Shaping an antibody Fv against 7,8-dihydroneopterin aldolase

Our starting design is an antibody Fv that sits on 7,8-dihydroneopterin aldolase from Bacteroidota mainly through its VH loops, which cover a helix and reach the target's C-terminal tail. Every structure and binding outcome here is computed rather than measured.

The target sequence: MSTIKLKNIRTFSYHGCLIEEGKIGSDYAVNLTVDANLEESTLTDHLGDTVDYVHLNRIVVEEMAIRSQLLEHVAKRINTRVLAELPMVQKTIVEVSKINPPIGGDVESVTIKLKEYRYSKIMQ

The starting design: VH: QVQLVQSGAEVKKPGASVKVSCKAFGYIYAYQYIHWVRQAPGQGLEWVGWIIFKDGLTRYAQKFQGRVTMTRDTSISTAYMELSRLRSDDTAVYYCARNNQNIPAYGFHYWGQGTMVTVSS VL: DIQMTQSPSSVSASVGDRVTIACQASQSINNYLNWYQQRPGKAPQLLIYKASTLESGVPSRFSGSGSGTDFTLTINSLQPEDFATYYCQQSLSYPWTFGGGTKLEIK

The predicted pose of the binder on its target:
């Protein structure tokens, strides 16, 4: 089991419950960590045999571009798509941080961390 | 073998709603994307949206946002698409489809047989 | 929305011919381009994804090429079962959009 981490994926996004948050937007930083079976790629050095981190980044950017009122919801969407689209991934952890959140005071960021494991691949 | 079997044809009046079902047989990935695509008579294809089986996460084309609802029942491996406030230009064959590799960007290998929905006054 | 333009809208050809169908995107879609075949009265079937990768079970007489905005589907040595309508589809940006189709008819 090997770990791949994308750190500090920066987006400008419109999440939050406040009407102003949907109009003004905020800076966000996303960390994504996945645990996957990469045994084949360590033997062959072929791009098709590894976790495609360009694809992981695409998932993050796409989901962050769709407004959610709750950061937990966008975090859940990211984890769900990672597990759905990369079947070698067994565990995914996303951290979504809103930078300089509008909560009063001098708060650098608010971070939601959501962890998800793969359950059974077969429904029938 | 993977197979998608859809509910039968529907005739509706403008303003009504329709709910089309898509039952999956064979191997089904727990995180399976099920897509919905429609085709008006004599016309091309139009993507409506997708749903992920495990948690019911959906994505809709903006054109249908507010009128379409996609759901699923994991206990019977069935996806649903409901379209409300029907208009005559919603007359089409509605297909469900899935990816071979479960990557939405890589196209739809398996398709249901289609469900004709006719909207006429 | 990314607009997909196919040409020609129809083509007549004979068994054994080589046929080329073009698809143009209104902006770059890199290689996120899929091709489908639809026989009359049937659901579409995937032929090619990622612009040039043949789907499993698709005959080698089909090939795809292109990137960015201009894409081509080629059928070498046309067979009777190839008379159908062909659609391109972009999968880079939601909503995913299809070309208007190219109807391939027997001459």
């Amino acid at each position: 089991m090997s770990t791949i981490k994308l750190k500090n994926i920066r987006t400008f996004s419109y999440h939050g419950c406040l009407i102003e948050e949907g109009k003004i937007g905020s800076d966000y930083a996303v960390n994504l960590t996945v645990d996957a079976n990469l045994e084949e790629s360590t033997l062959t050095d072929h791009l098709g045999d590894t976790v495609d981190y360009v694809h992981l980044n695409r998932i993050v950017v796409e989901e962050m571009a769709i407004r959610s009122q709750l950061l937990e919801h966008v975090a859940k969407r990211i984890n769900t798509r990672v597990l759905a689209e990369l079947p070698m991934v067994q565990k995914t952890i996303v951290e979504v941080s809103k930078i300089n959140p509008p909560i009063g005071g001098d708060v650098e960021s608010v971070t939601i961390k959501l962890k998800e494991y793969r359950y059974s691949k077969i429904m029938q | 073998q993977v197979q998608l079997v859809q509910s039968g044809a529907e005739v509706k009046k403008p303003g009504a709603s329709v709910k089309v079902s898509c039952k999956a047989f064979g191997y089904i990935y727990a995180y399976q994307y099920i897509h919905w695509v429609r085709q008006a008579p004599g016309q091309g294809l139009e993507w409506v949206g997708w749903i992920i089986f495990k948690d019911g996460l959906t994505r809709y084309a903006q054109k249908f946002q507010g009128r379409v609802t996609m759901t699923r029942d994991t206990s019977i491996s069935t996806a649903y698409m409901e379209l409300s406030r029907l208009r005559s230009d919603d007359t089409a064959v509605y297909y469900c489809a899935r990816n071979n590799q479960n990557i939405p960007a890589y196209g739809f290998h398996y398709w249901g047989q289609g469900t004709m929905v006719t909207v006429s006054s | 929305d990314i607009q997909m333009t196919q040409s020609p809208s129809s083509v007549s050809a004979s068994v054994g011919d080589r046929v080329t169908i073009a698809c143009q995107a209104s902006q770059s879609i890199n290689n996120y381009l899929n091709w489908y075949q639809q026989r009359p009265g049937k659901a579409p079937q995937l032929l090619i994804y990622k612009a040039s990768t043949l789907e499993s079970g698709v005959p080698s007489r089909f090939s795809g090429s292109g990137s960015g905005t201009d894409f081509t589907l080629t059928i070498n040595s046309l067979q009777p079962e190839d008379f159908a309508t062909y659609y391109c589809q972009q999968s880079l940006s939601y909503p995913w959009t299809f070309g208007g189709g190219t109807k391939l008819e027997i001459k």

Numbering is sequential along each chain. Binder residues carry VH or VL, and all others are the target's. The helix offers small side chains at Thr80 and Ala84, bordered by charged Arg77, Arg81 and Glu85. CDR-H1 and CDR-H2 lie across this patch, and CDR-H3 meets its Glu85 end. Each mutant is built on the best design so far, which we call the baseline.

1. We begin with VH tyrosine 31 to isoleucine and VH arginine 59 to glutamate. The tyrosine rests against Leu83, Ala84 and Arg118, while the arginine forms a salt bridge with Glu63. This mutant is far inferior by the score. It has no reliable pose, but losing the ring and placing an acid near Glu63 are both plausible costs.

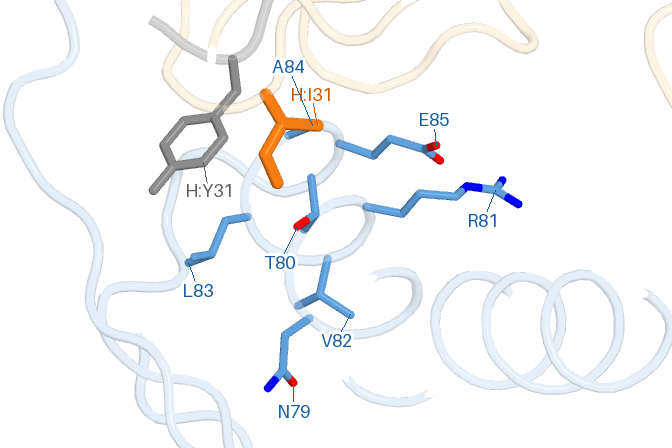
VH tyrosine 31 to isoleucine, overlaid on the baseline pose near Leu83 and Ala84, with the old side chain gray, the new orange and target residues blue. Throughout, dashed lines are the polar contacts of just the one model drawn; the text follows the consensus of the predictions, so the two can differ.

2. Now take VH tyrosine 33 to glutamate and VH asparagine 102 to phenylalanine. The tyrosine touches Ala84 and hydrogen-bonds to Glu85; the asparagine bonds to the backbone of Ala84. By the score, the result is far inferior. Its placement is uncertain, though the new acid may repel Glu85, and phenylalanine's side chain cannot replace the hydrogen bond.

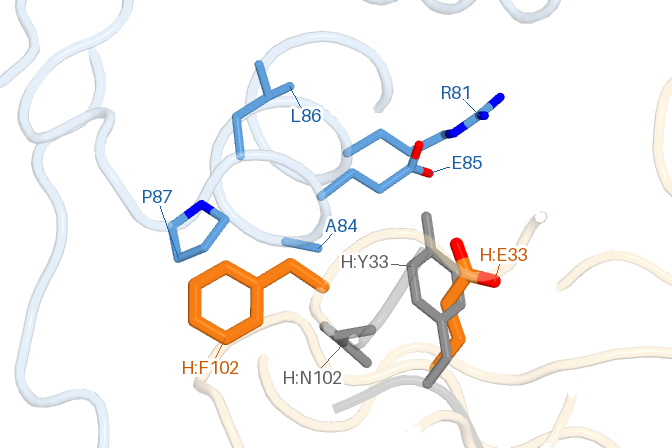
VH tyrosine 33 to glutamate and VH asparagine 102 to phenylalanine, overlaid on the baseline pose beside Ala84 and Glu85.

3. Next come VH tyrosine 33 to leucine and VL leucine 92 to arginine. The tyrosine meets Ala84 and Glu85, while the VL leucine only grazes Arg58 and Glu62. The mutant is superior by the score and becomes the baseline. VH Leu33 keeps the Ala84 contact, and VL Arg92 lies against Arg58 despite their like charges. VH Trp50 and VL Tyr94 now meet Arg81, and VL Tyr32 hydrogen-bonds to Asp52, so broader VL involvement may explain the gain.

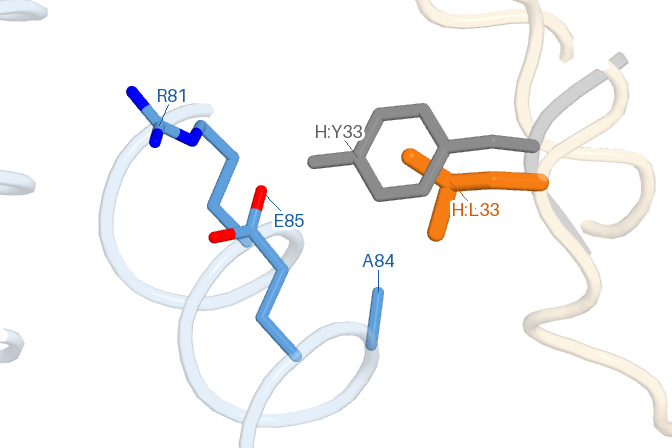
VH tyrosine 33 to leucine, with Arg81, Ala84 and Glu85.

4. Consider VH proline 104 to serine with VL tyrosine 94 to lysine. The old rings lean on Glu85 and Arg81, respectively. This pair is inferior by the score. The lysine forms a salt bridge with Glu62, but the serine finds no lasting partner, suggesting that the new ion pair does not repay the lost packing.

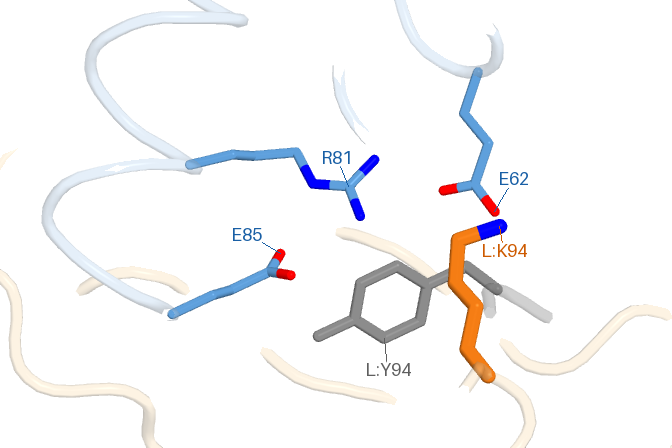
VL tyrosine 94 to lysine, with Glu62, Arg81 and Glu85.

5. This mutant combines VH tryptophan 50 to threonine, VH phenylalanine 53 to isoleucine, VH proline 104 to tyrosine and VL arginine 92 to histidine. The originals touch Arg81, Met123, Glu85 and Arg58, in that order. It proves inferior by the score. The histidine hydrogen-bonds to Arg58, but none of the new VH side chains holds a contact, which probably outweighs that bond.

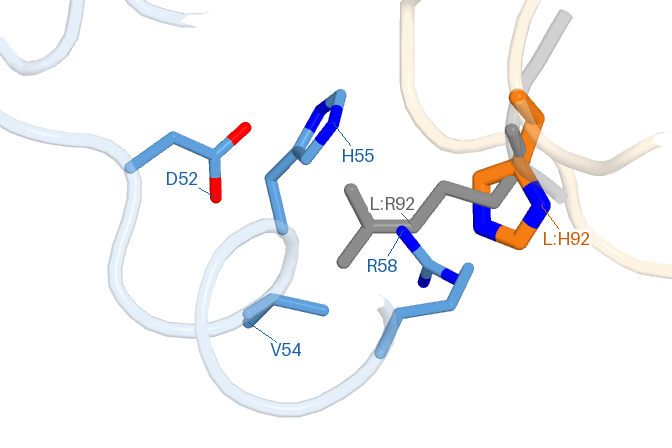
VL arginine 92 to histidine, with Asp52, His55 and Arg58.

6. Here we have VH tyrosine 31 to methionine, VH lysine 54 to leucine, VH arginine 59 to asparagine and VL arginine 92 to threonine. The tyrosine packs around Leu83 and bonds to the backbone of Tyr117 and Tyr119. The lysine pairs with Glu116, the VH arginine pairs with Glu63, and the VL arginine touches Arg58. The outcome is far inferior by the score. The pose shifts, and although methionine still reaches the helix and leucine finds Ile122, both salt bridges and the tyrosine's hydrogen bonds disappear. Nonpolar contact seems a poor replacement.

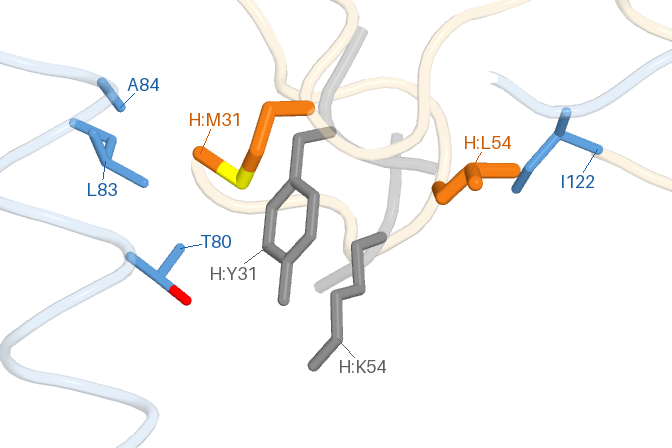
VH tyrosine 31 to methionine and VH lysine 54 to leucine near Leu83 and Ile122, with the old binder overlaid on the new pose.

7. Turn to VH leucine 57 to glycine and VH arginine 59 to serine. The leucine covers Arg77 and Thr80; the arginine reaches Glu63 and Ile66. By the score, this mutant is far inferior. No dependable pose emerges, perhaps because such short residues strip CDR-H2 of both packing and a salt bridge.

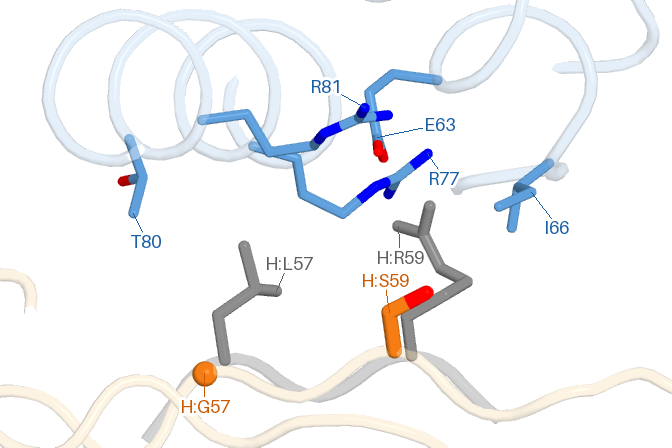
VH leucine 57 to glycine and VH arginine 59 to serine, overlaid on the baseline pose near Glu63, Arg77 and Thr80.

8. The next substitutions are VH leucine 33 to isoleucine and VH aspartate 55 to glutamine. The leucine touches Ala84, and the aspartate hydrogen-bonds to Thr80. Together they are superior by the score, and we carry both forward. In a shifted pose, isoleucine stays on Ala84 and glutamine rests against Thr80. VH Tyr31 gains Glu116 and VH Ile52 gains Ala84, so improved packing may compensate for the hydrogen bonds that are lost.

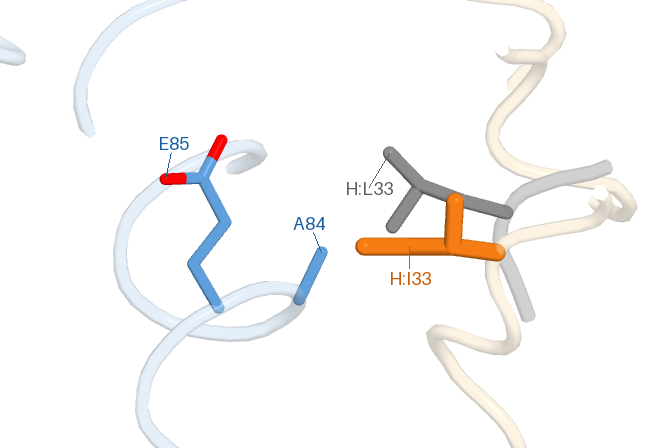
VH leucine 33 to isoleucine, with Ala84 and Glu85.

9. Now we try VH isoleucine 103 to leucine and VL tyrosine 32 to arginine. The isoleucine brushes Pro87, and the tyrosine hydrogen-bonds to Asp52. The mutant is about level by the score, so the baseline stands. The arginine makes a salt bridge with Asp52, perhaps an even trade, while the leucine has no stable contact. Elsewhere, VH Leu57 regains Thr80 and VH Pro104 regains Glu85.

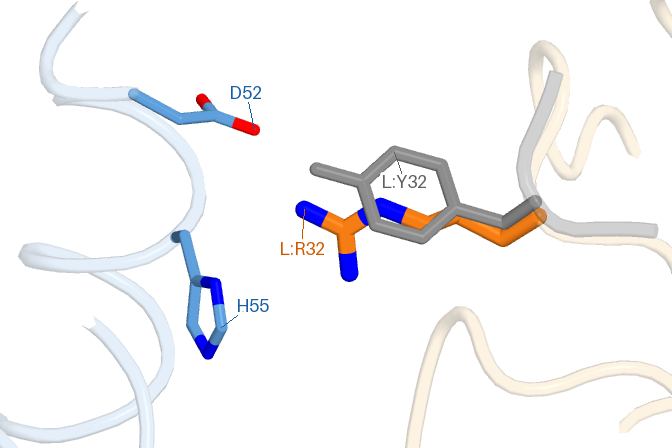
VL tyrosine 32 to arginine, with Asp52 and His55.

10. Pair VL tyrosine 32 to arginine instead with VL asparagine 30 to serine. The tyrosine bonds to Asp52, while the asparagine has no regular target partner. This combination is inferior by the score. The serine makes no lasting contact, and the arginine only skims Asp52, so the cost may be a hydrogen bond left unreplaced.

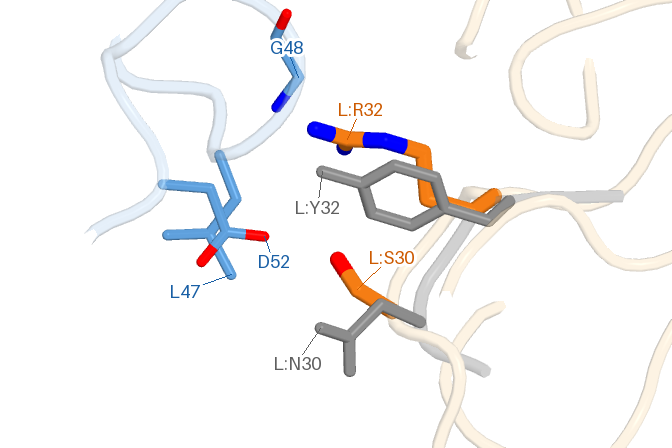
VL tyrosine 32 to arginine and VL asparagine 30 to serine, with Leu47, Gly48 and Asp52.

11. Here VL tyrosine 32 to arginine accompanies VH isoleucine 103 to leucine, VH alanine 105 to glycine and VH phenylalanine 108 to leucine. The tyrosine bonds to Asp52, the isoleucine grazes Pro87, and the other two hold no target contact. The mutant is superior by the score and takes over as baseline. The arginine merely brushes His55, and none of the new VH residues steadily engages the target. VH Leu57 and VH Pro104 regain the same contacts as in mutant 9. That comparison points to VH Gly105, VH Leu108 or both, though the contacts do not explain why.

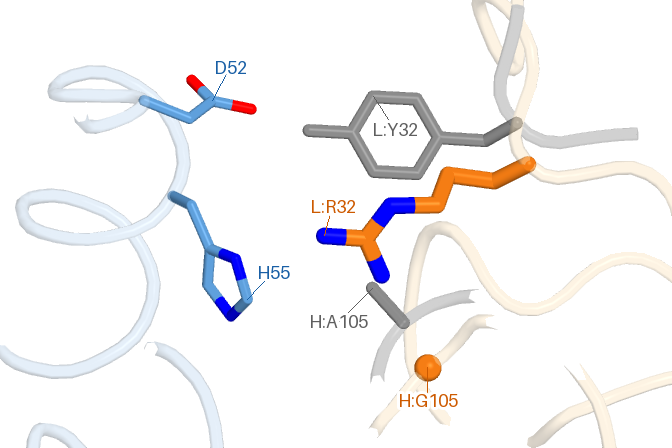
VL tyrosine 32 to arginine and VH alanine 105 to glycine, with Asp52 and His55.

12. Take VH isoleucine 33 to leucine, VH asparagine 102 to serine, VL arginine 92 to tyrosine and VL tyrosine 94 to alanine. The isoleucine sits on Ala84, and the arginine now pairs with Asp52. The asparagine lightly touches Pro87, as the tyrosine does Arg81 and Glu85. By the score, the set is inferior. VL Tyr92 preserves a backbone hydrogen bond to Arg58, but the salt bridge goes, VH Leu33 scarcely reaches Ala84, and VL Ala94 loses touch. Any of these could contribute.

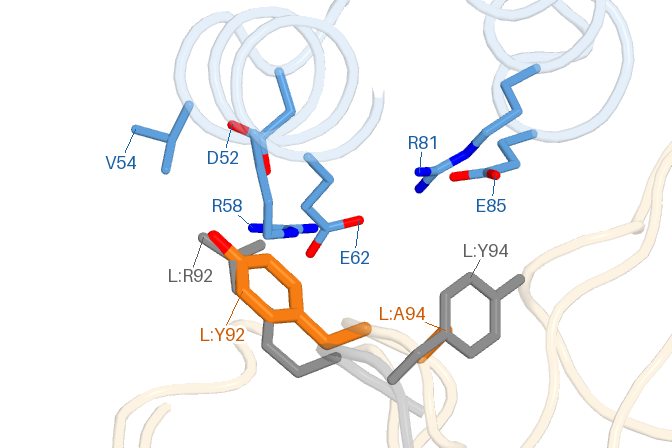
VL arginine 92 to tyrosine and VL tyrosine 94 to alanine, with Asp52, Arg58 and Arg81.

13. This mutant carries VH tyrosine 31 to methionine, VH leucine 57 to serine, VH proline 104 to leucine and VL arginine 92 to lysine. The tyrosine spans the helix and Glu116, and the leucine covers Arg77, Thr80 and Arg81. The proline meets Glu85 and Pro87, and the arginine meets Asp52 and Arg58. It comes out far inferior by the score. Without a trustworthy pose, we can only infer that too many supports change at once.

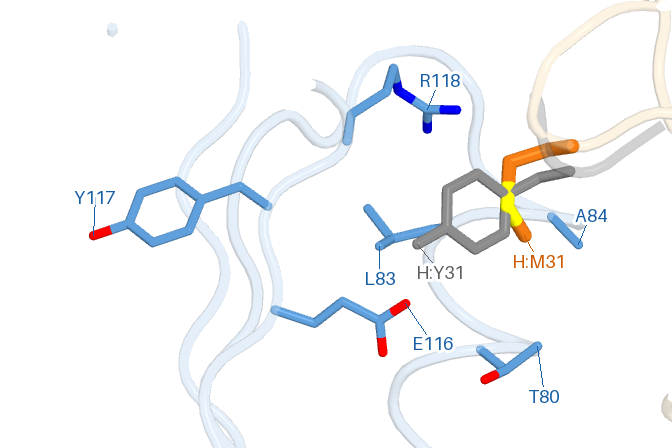
VH tyrosine 31 to methionine, overlaid on the baseline pose near Leu83, Glu116 and Arg118.

14. Consider VH tyrosine 31 to leucine with VL tyrosine 94 to glutamine. The VH ring lies between the helix and Arg118, hydrogen-bonding to Glu116; the VL ring skims Arg81 and Glu85. The pair is far inferior by the score. The pose moves, with leucine touching Leu83, Ala84 and Met123, and glutamine bonding to Glu85. The lost reach to Glu116 and Arg118 is a likely cost.

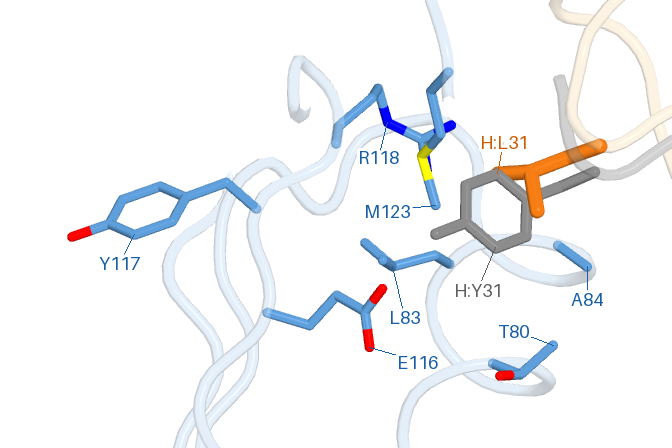
VH tyrosine 31 to leucine, with Leu83, Ala84, Glu116 and Met123.

The best design overall is mutant 11, far superior to the start by the score and with a confidently predicted interface. Its new residues are VH Ile33, VH Gln55, VH Leu103, VH Gly105, VH Leu108, VL Arg32 and VL Arg92.

Its sequence: VH: QVQLVQSGAEVKKPGASVKVSCKAFGYIYAYQIIHWVRQAPGQGLEWVGWIIFKQGLTRYAQKFQGRVTMTRDTSISTAYMELSRLRSDDTAVYYCARNNQNLPGYGLHYWGQGTMVTVSS VL: DIQMTQSPSSVSASVGDRVTIACQASQSINNRLNWYQQRPGKAPQLLIYKASTLESGVPSRFSGSGSGTDFTLTINSLQPEDFATYYCQQSRSYPWTFGGGTKLEIK

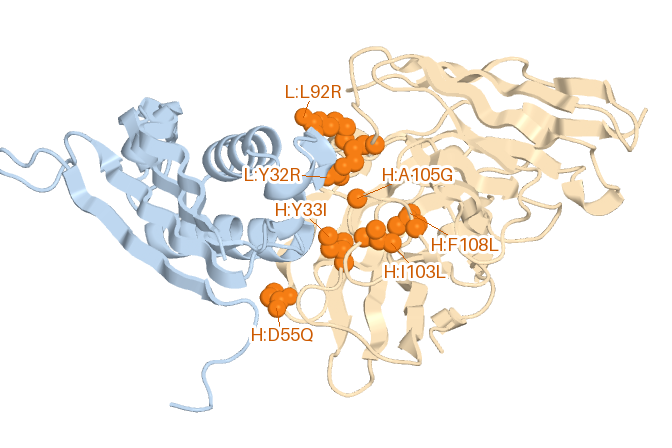
The whole final complex, with the target pale blue, the binder pale orange and side chains that differ from the start as orange spheres.

So what does this target want? The predictions favor close packing around Thr80 and Ala84, supplied by aliphatic VH Ile33, VH Ile52 and VH Leu57, with neutral VH Gln55 alongside. They favor VH Tyr31, whose ring covers the helix while its hydroxyl can reach Glu116. Around that center, they favor the rings of VH Trp50 against Arg81 and VH Pro104 against Glu85 and Pro87. Long positive side chains suit the outlying acids, with VH Arg59 pairing with Glu63 and VL Arg92 with Asp52, despite nearby target arginines.

The predictions disfavor acids facing Glu63 or Glu85, short replacements for VH Leu57 or VH Arg59, nonaromatic replacements for VH Tyr31, and giving up VL Arg92 or VL Tyr94. Because those substitutions always come with others, each warning is an inference. Overall, the predictions favor keeping the helix covered and both flanking salt bridges intact.